The starting design was a 75-residue helical minibinder set against a bacterial glutaredoxin family protein.

Target sequence: MDIRSVSGEDRGDVFLYALSTCVWCKKTKALLNELGVAYRYLDVDLVGPGEREAVMREVARWNPQRNFPTLVIDGQRVIIGFKPEQIKEALGR

Starting binder: DELEEIIYLNLKSLLAQGGENAGEYLREFVDAYLTDEDEIDAAEAAVRRLRREFGRDIDDFERLFRRLLRRARAR

Co-folded model of the target and the binder:
Amino acid sequence: MDIRSVSGEDRGDVFLYALSTCVWCKKTKALLNELGVAYRYLDVDLVGPGEREAVMREVARWNPQRNFPTLVIDGQRVIIGFKPEQIKEALGR
Amino acid sequence: DELEEIIYLNLKSLLAQGGENAGEYLREFVDAYLTDEDEIDAAEAAVRRLRREFGRDIDDFERLFRRLLRRARAR
């Protein structure tokens, strides 16, 4: 599994489940980059087929609809979709 | 199948987000990523899957998407 790390300010455990070809995922990454927040992400469409089933079960645990992006903060708070105001409220300053 | 699944997840995510620009983003997705016959065939299978799942709620989305796919085949 090819989890990517983006350096920035430590605002907690910030993990993004994404698709590499999804415009809303790209917008979410761009916003996190603009905010300067450290985060990790996984482009689910780029994992191998054998790994994707397990990754999708993991996504479903946080987001039963299994749509993207799914942003998980501190293993607890979940923001589904591109929600710039919620993301800024959770991680911005 | 894998290609169809990935396209399905993209379309479902576009559909779920919605908004006034959904059509523009759908067009960008088609133009960038659905360029050969296998990809377009997989996209048609993906939209049939969405249709089965969501029914008539996606009529407008499906109509636009099929128009875009016809354009893509014609290129």

All structures and binding effects described here are model predictions, and experiments might show something different.

The binder's first helix supplied most of the interface. At one end, Glu2 formed a salt bridge with target Arg52 and lay against Pro49, while Ile6 rested on target Asp45 and Arg52, and Leu9 on target Met56 and Phe68. Hydrogen bonds followed, from Asn10 to target Thr21 and from Lys12, Ser13 and Gln17 to the target backbone at Gln65, Phe68 and Phe82, respectively. From the second helix, Tyr25 covered target Val23, Trp24 and Lys27, and Tyr33 met target Thr21 and Lys26. Each mutant was made from the best design so far, called the template, and compared with it.

## Mutant 1

Glu2Asp + Ile6Tyr + Phe29Ala was predicted to impair binding severely. The model could not place this mutant reliably, so only the old contacts offered clues. Tyrosine may have been too bulky for Ile6's place against target Asp45 and Arg52. Phe29 only grazed target Thr21, but losing its ring could have loosened the binder's own fold.

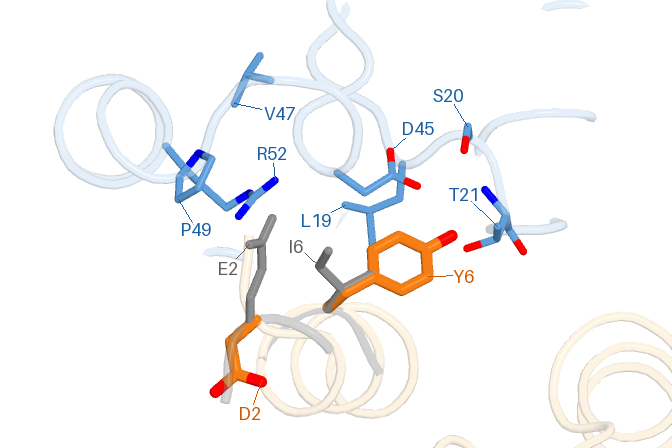
Ile6Tyr and Glu2Asp overlaid on the template's pose near target Asp45, Pro49 and Arg52, with old side chains gray, new ones orange and target residues blue. Throughout, dashed lines are the polar contacts of just the one model drawn; the text goes by what most predictions agree on, which may be fewer bonds.

## Mutant 2

Glu2Asp + Gln17Lys came out far behind in the prediction, with no dependable bound arrangement. Gln17 had lain against target Trp24 and Phe82 while hydrogen bonding to the Phe82 backbone. A charged lysine may have suited that aromatic site poorly, although its effect could not be separated from shortening the acid at position 2.

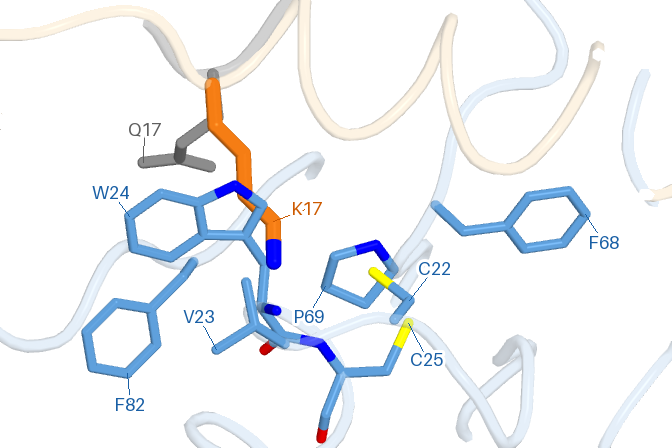
Gln17Lys overlaid on the template's pose beside target Trp24 and Phe82.

## Mutant 3

Glu2Ser + Leu14Asn + Phe29Leu was computed to be highly unfavorable. No clear binding geometry emerged. Serine lacked the charge to pair with target Arg52. Leu14 and Phe29 had made only glancing contact with the target, so replacing them may instead have disturbed packing between the binder's helices.

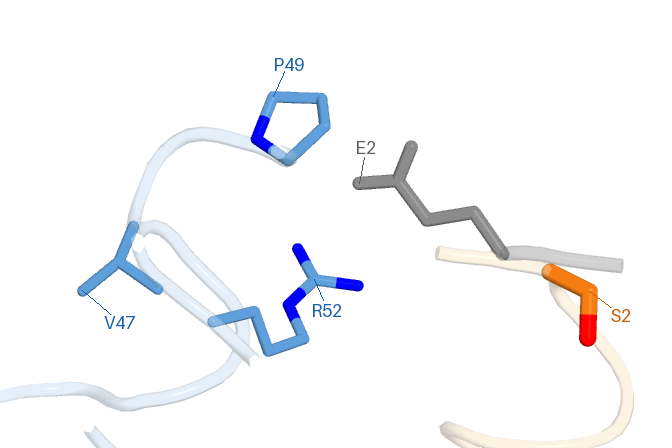
Glu2Ser beside target Val47, Pro49 and Arg52.

## Mutant 4

Leu9Ala + Leu14Ile + Gln17Glu was much less likely to bind, by the model, and its placement was uncertain. Alanine probably left a gap where Leu9 had covered target Met56 and Phe68. Glutamate also lacked the amide with which Gln17 could donate a hydrogen bond to the target backbone.

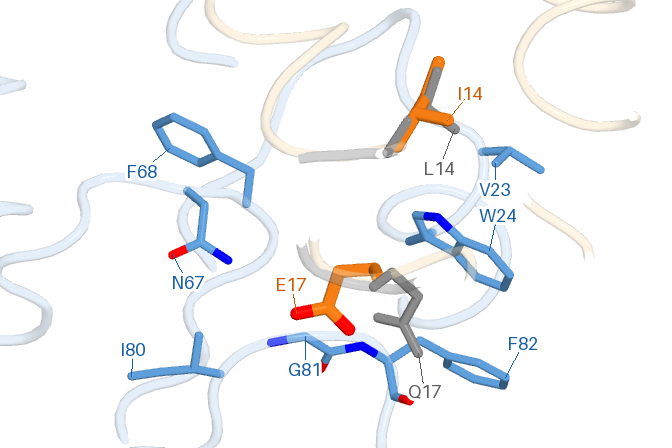
Gln17Glu and Leu14Ile superimposed on the template's pose near target Val23, Trp24 and Phe82.

## Mutant 5

Leu3Ala + Ala16Leu was predicted to improve binding greatly. In the first helix, Ala16 had only brushed target Asn67, whereas the longer leucine settled against both Gln65 and Asn67 in a target loop. Position 3 had no lasting target contact before or after. The added packing was therefore the likelier cause, though neither mutation was tested alone. Both entered the template.

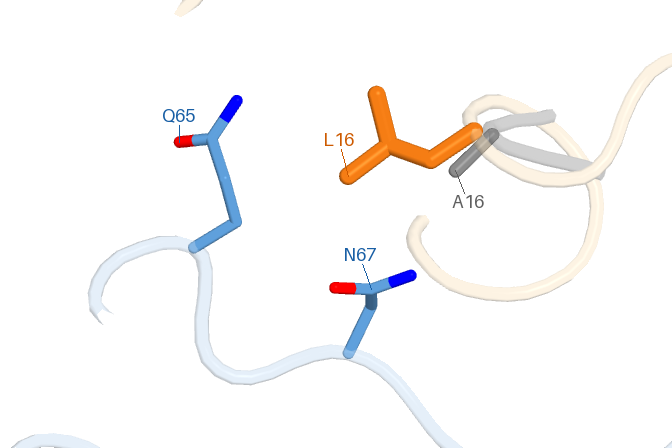
Ala16Leu beside target Gln65 and Asn67.

## Mutant 6

Ser13Phe + Leu14His was predicted to destabilize the complex strongly, and no trustworthy structure resulted. Little Ser13 had sat against target Phe68 and hydrogen bonded to its backbone. Phenylalanine removed the hydroxyl and probably needed more room than was available, while histidine made position 14 more polar near target Val23 and Trp24.

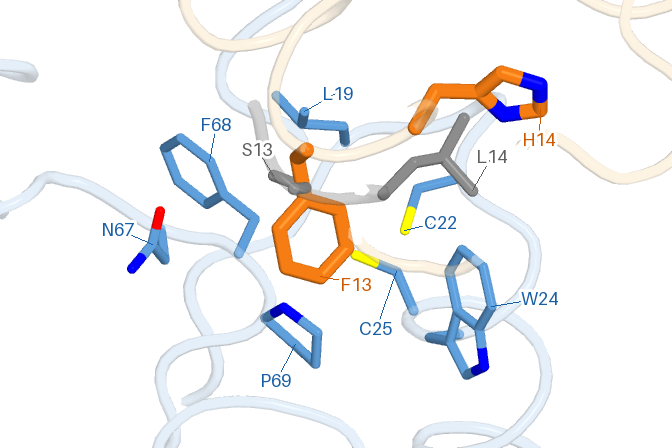
Ser13Phe and Leu14His near target Trp24, Asn67 and Phe68.

## Mutant 7

With Ile6Thr + Tyr25Lys + Tyr33Gln, the design came out far behind in the prediction and had no well-defined position on the target. It gave up the rings covering target Thr21, Val23, Trp24 and Lys27, along with some nonpolar surface at binder position 6. Lost packing was a plausible cause, perhaps compounded by repulsion between the new lysine and target Lys27.

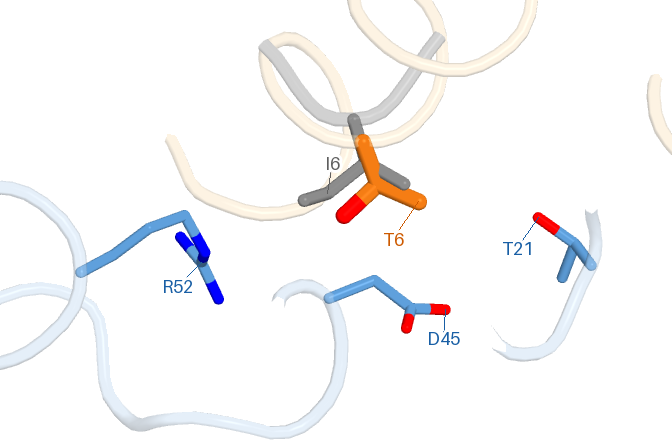
Ile6Thr overlaid on the template's pose near target Thr21, Asp45 and Arg52.

## Mutant 8

Glu2Trp + Ile6Lys + Gly18Val was computed to be unfavorable. Trp2 lay against target Asp45 and Arg52 and hydrogen bonded to the Asp45 backbone, but the salt bridge was gone. Lys6 kept contact with target Asp45 while losing Arg52, and Val18, in the binder's loop, lost glycine's faint contact with target Trp24. The tryptophan's gains apparently did not cover these losses.

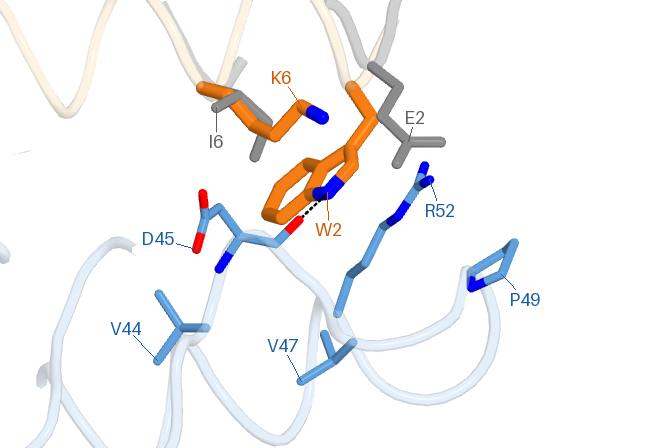
Glu2Trp and Ile6Lys near target Asp45, Pro49 and Arg52.

## Mutant 9

Asn10Ile + Tyr33Trp was predicted to impair binding greatly, leaving the bound geometry unresolved. Both original residues had met target Thr21, Asn10 by a hydrogen bond and Tyr33 by packing. Isoleucine's side chain could not make that bond, and the larger indole may have crowded the same spot.

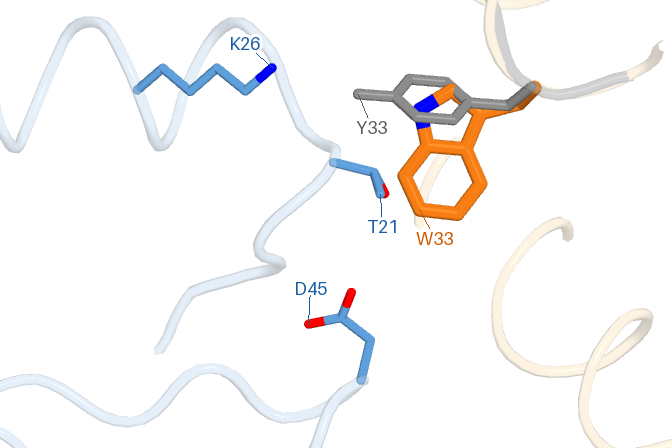
Tyr33Trp superimposed on the template's pose near target Thr21, Lys26 and Asp45.

## Mutant 10

Leu14Ala + Gln17Arg made binding much less likely, by the model, which found no convincing fit. Both positions faced target Trp24. Trimming leucine removed nonpolar surface there, and arginine, like lysine and glutamate earlier, brought a charge to a site that may have preferred a neutral amide.

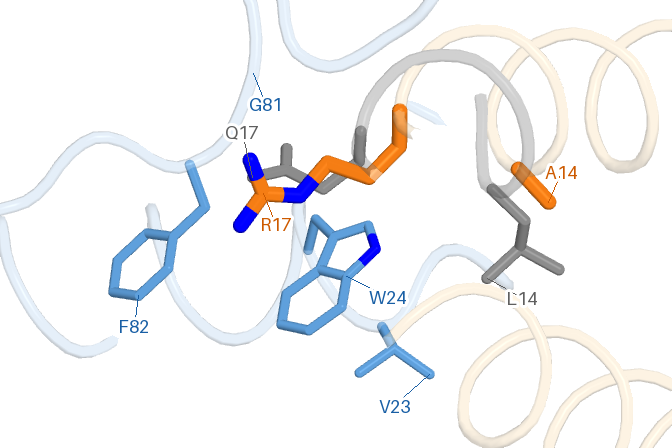
Gln17Arg and Leu14Ala beside target Val23, Trp24 and Phe82.

## Mutant 11

Lys12His + Ser13Tyr + Gln17Met was computed to be very unfavorable and could not be positioned with confidence. It replaced the side chains that had hydrogen bonded to the target backbone at Gln65, Phe68 and Phe82. Such bonds demand particular distances and angles, so the new residues probably could not reproduce them.

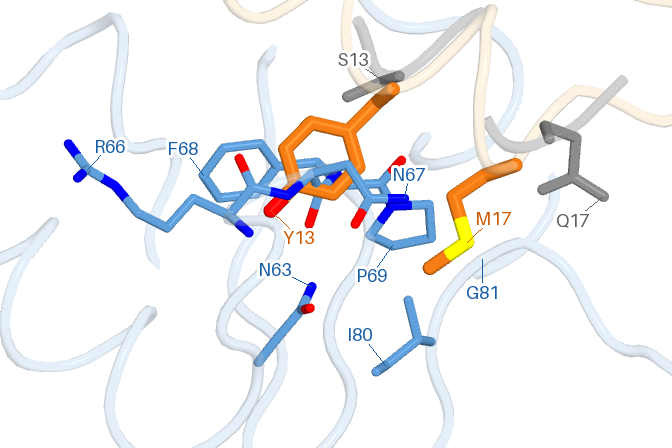
Ser13Tyr and Gln17Met overlaid on the template's pose near target Asn67, Phe68 and Gly81.

## Mutant 12

Leu9Met + Leu16Phe + Phe54Arg was predicted to destabilize the complex greatly. Met9 kept leucine's contacts with target Leu19, Met56 and Phe68. Phe16 retained target Asn67 but exchanged Gln65 for Ile80, and Arg54, in the third helix, lost a marginal contact with target Gln65. Binder Ile6 also slipped off target Arg52. These modest shifts did not fully explain so large a decline.

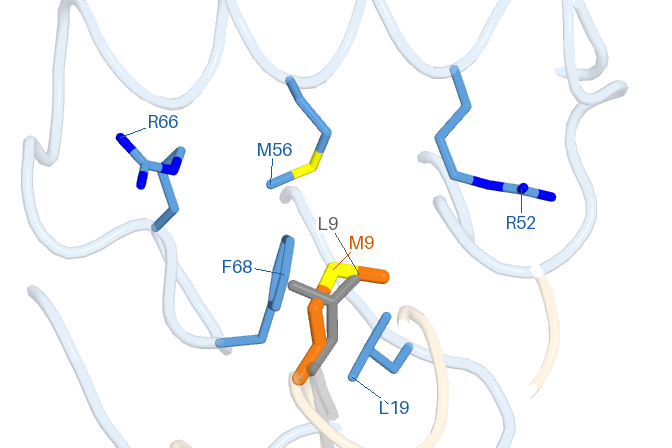
Leu9Met among target Leu19, Met56 and Phe68.

## Mutant 13

Glu2Asp + Leu16Lys + Gln17Val came out far behind in the prediction, without a reliable placement. Lysine put a charge where Leu16 had rested on target Gln65 and Asn67. Valine, short and less suited to helices, could not replace Gln17's hydrogen bond to target Phe82. Either change could have contributed.

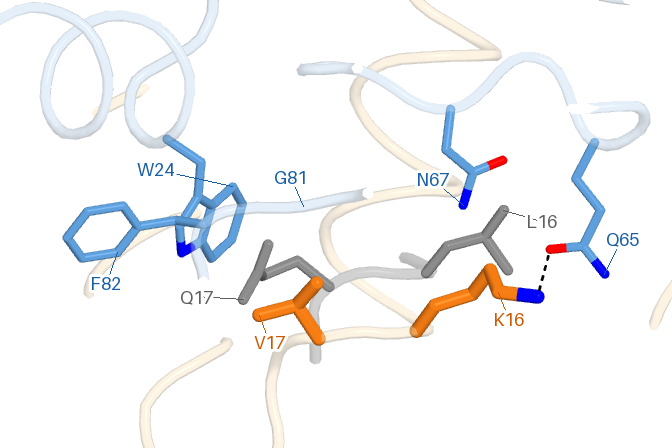
Gln17Val and Leu16Lys near target Trp24, Gln65, Asn67 and Phe82.

## Mutant 14

Leu9Glu + Ser13Arg was predicted to impair binding severely, and the model settled on no credible complex. Glutamate would have faced the nonpolar patch of target Leu19, Met56 and Phe68, where burying a charge should be costly. Arginine, like the aromatics tried at position 13, was probably too large for serine's place.

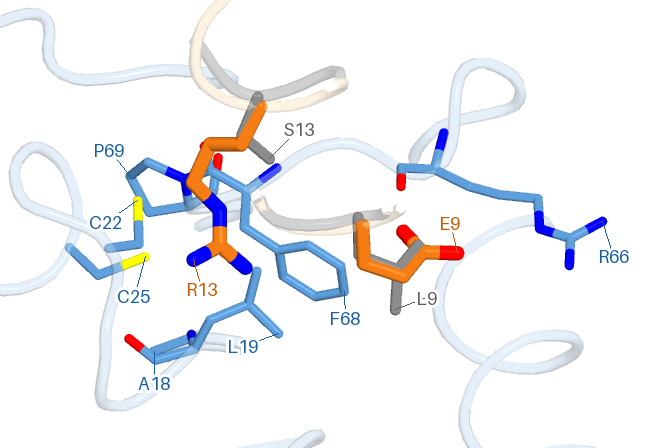
Ser13Arg and Leu9Glu superimposed on the template's pose near target Leu19, Arg66 and Phe68.

## Mutant 15

Gly19Ser + Phe29Tyr was predicted to stabilize the complex. In the loop between the binder's first two helices, Ser19 came to rest against target Trp24, whereas glycine had made no persistent contact. Tyr29 only skimmed target Thr21, as phenylalanine had. The new loop contact was the more visible explanation, though tyrosine may also have helped. Both mutations were carried forward.

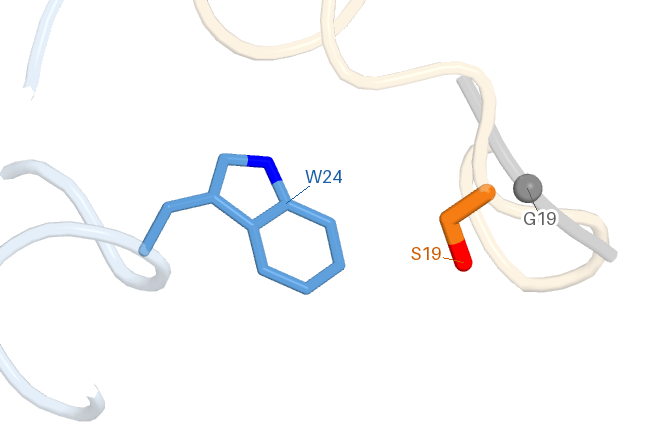
Gly19Ser beside target Trp24.

## Mutant 16

Leu16Ala + Ser19Gly was less likely to bind, by the model. Restoring these starting residues reduced the packing on target Gln65 and Asn67 to a light touch on Asn67, and removed position 19's contact with target Trp24. This supported the value of Leu16 and Ser19 as a pair, without showing each one's share.

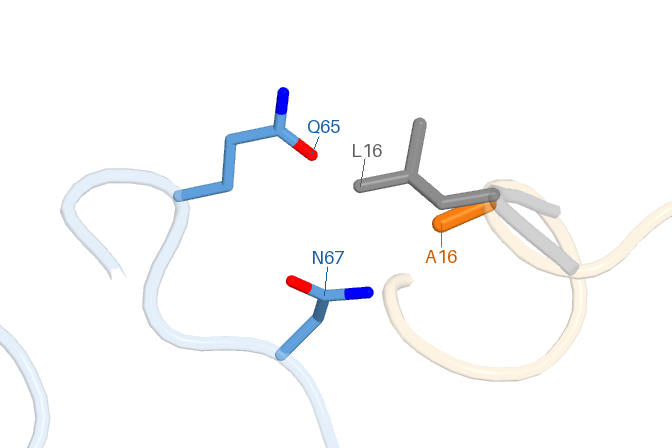
Leu16Ala beside target Gln65 and Asn67.

## Mutant 17

Glu2Trp + Leu16Tyr + Tyr29Asn was computed to be strongly unfavorable. Trp2 traded the salt bridge for packing on target Asp45, Arg52 and Met56 and a hydrogen bond to the Asp45 backbone. Tyr16 left target Gln65, reached Ile80 and Gly81, and hydrogen bonded to Lys83, while Asn29 lost touch with the target.

Binder Leu9, Asn10 and Lys12 gained contacts, but Ile6 lost target Arg52, and both Ser19 and Tyr25 lost target Trp24. The new contacts seemed to be worth less than those they displaced.

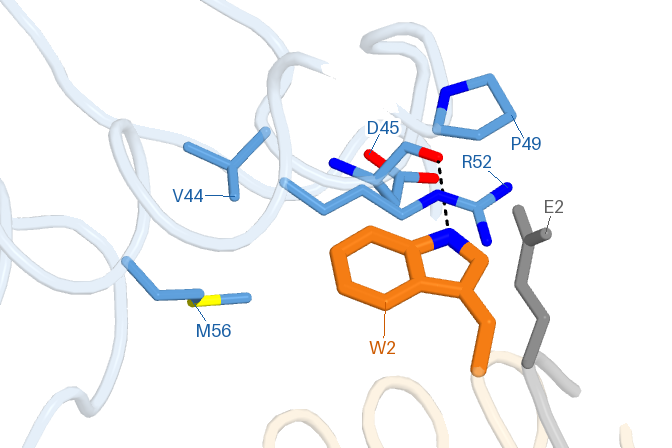
Glu2Trp near target Asp45, Arg52 and Met56.

## Mutant 18

Ser19Leu + Tyr25Glu came out far behind in the prediction. Leu19, despite its size, lost serine's contact with target Trp24. Glu25 still lay against target Val23, Trp24 and Lys27 and even formed a salt bridge with Lys27. That charge pair probably could not repay the combined loss of the aromatic ring and the loop contact.

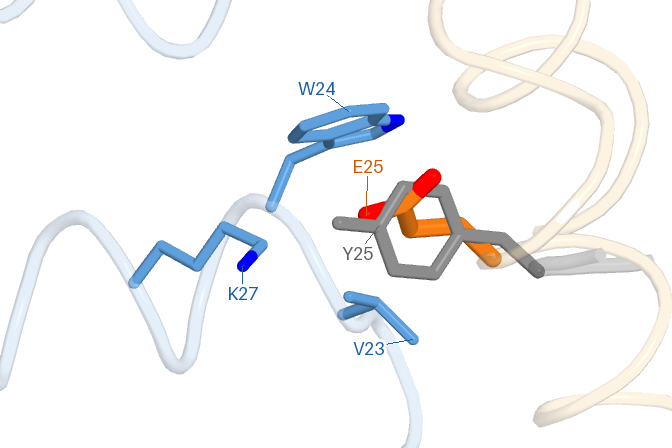
Tyr25Glu beside target Val23, Trp24 and Lys27.

## Mutant 19

Glu2Asp + Asn21Glu + Ala45Arg was predicted to improve binding, and all three mutations were kept. Asp2 preserved the salt bridge with target Arg52 but gave up packing on Pro49. Positions 21 and 45, in the binder's second and third helices, made no sustained target contact before or after, so the contacts did not explain the gain. The result did suggest that Glu2Asp's companions had caused the declines in mutants 1, 2 and 13.

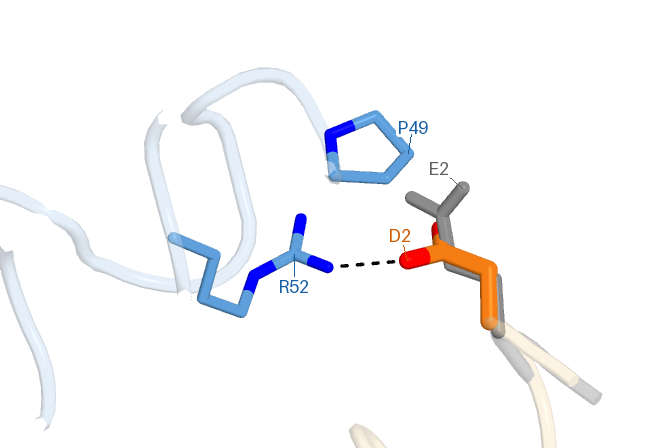
Glu2Asp beside target Pro49 and Arg52.

## The resulting design

Mutant 19 was the best design overall and came out far ahead of the start in the prediction. It carried Glu2Asp + Leu3Ala + Ala16Leu + Gly19Ser + Asn21Glu + Phe29Tyr + Ala45Arg.

Final binder: DDAEEIIYLNLKSLLLQGSEEAGEYLREYVDAYLTDEDEIDAAERAVRRLRREFGRDIDDFERLFRRLLRRARAR

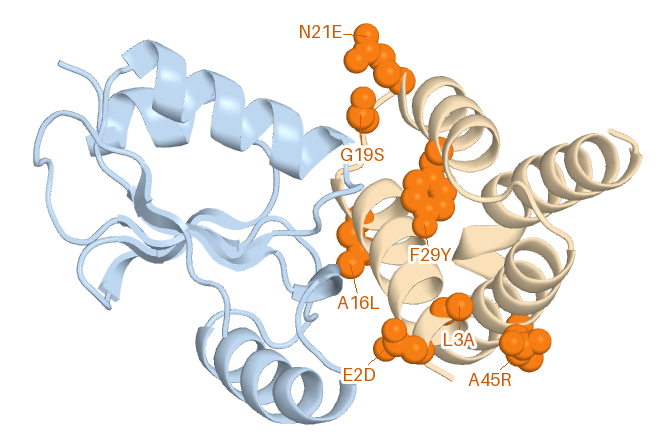
The whole final complex, with the target pale blue, the binder pale orange and side chains that differ from the start as orange spheres.

## What the predictions favored

Because mutations always came in groups, the preferences at single positions remained inferences. Along the binder's first helix, the predictions favored an acid at position 2 for target Arg52, and medium-sized aliphatic side chains for packing: Ile6 on target Asp45 and Arg52, Leu9 on target Leu19, Met56 and Phe68, and Leu16 on target Gln65 and Asn67. Interspersed with these, they favored Asn10 for hydrogen bonding to target Thr21, and Lys12, a small Ser13 and a neutral Gln17 for bonding to the target backbone.

Target Trp24 was best kept surrounded, in the final design by binder Leu14, Gln17, Ser19 and Tyr25. On the second helix, Tyr25 and Tyr33 combined ring packing with hydrogen bonds to target Lys27 and Lys26, respectively.

The predictions went against mutants that put bulk at position 13, charge at 9 or 17, or aromatic rings at 2 or 16, and against those that replaced Tyr25 or Tyr33. They favored adding modest packing at the edge of the interface while leaving its central hydrogen bonds and nonpolar contacts intact.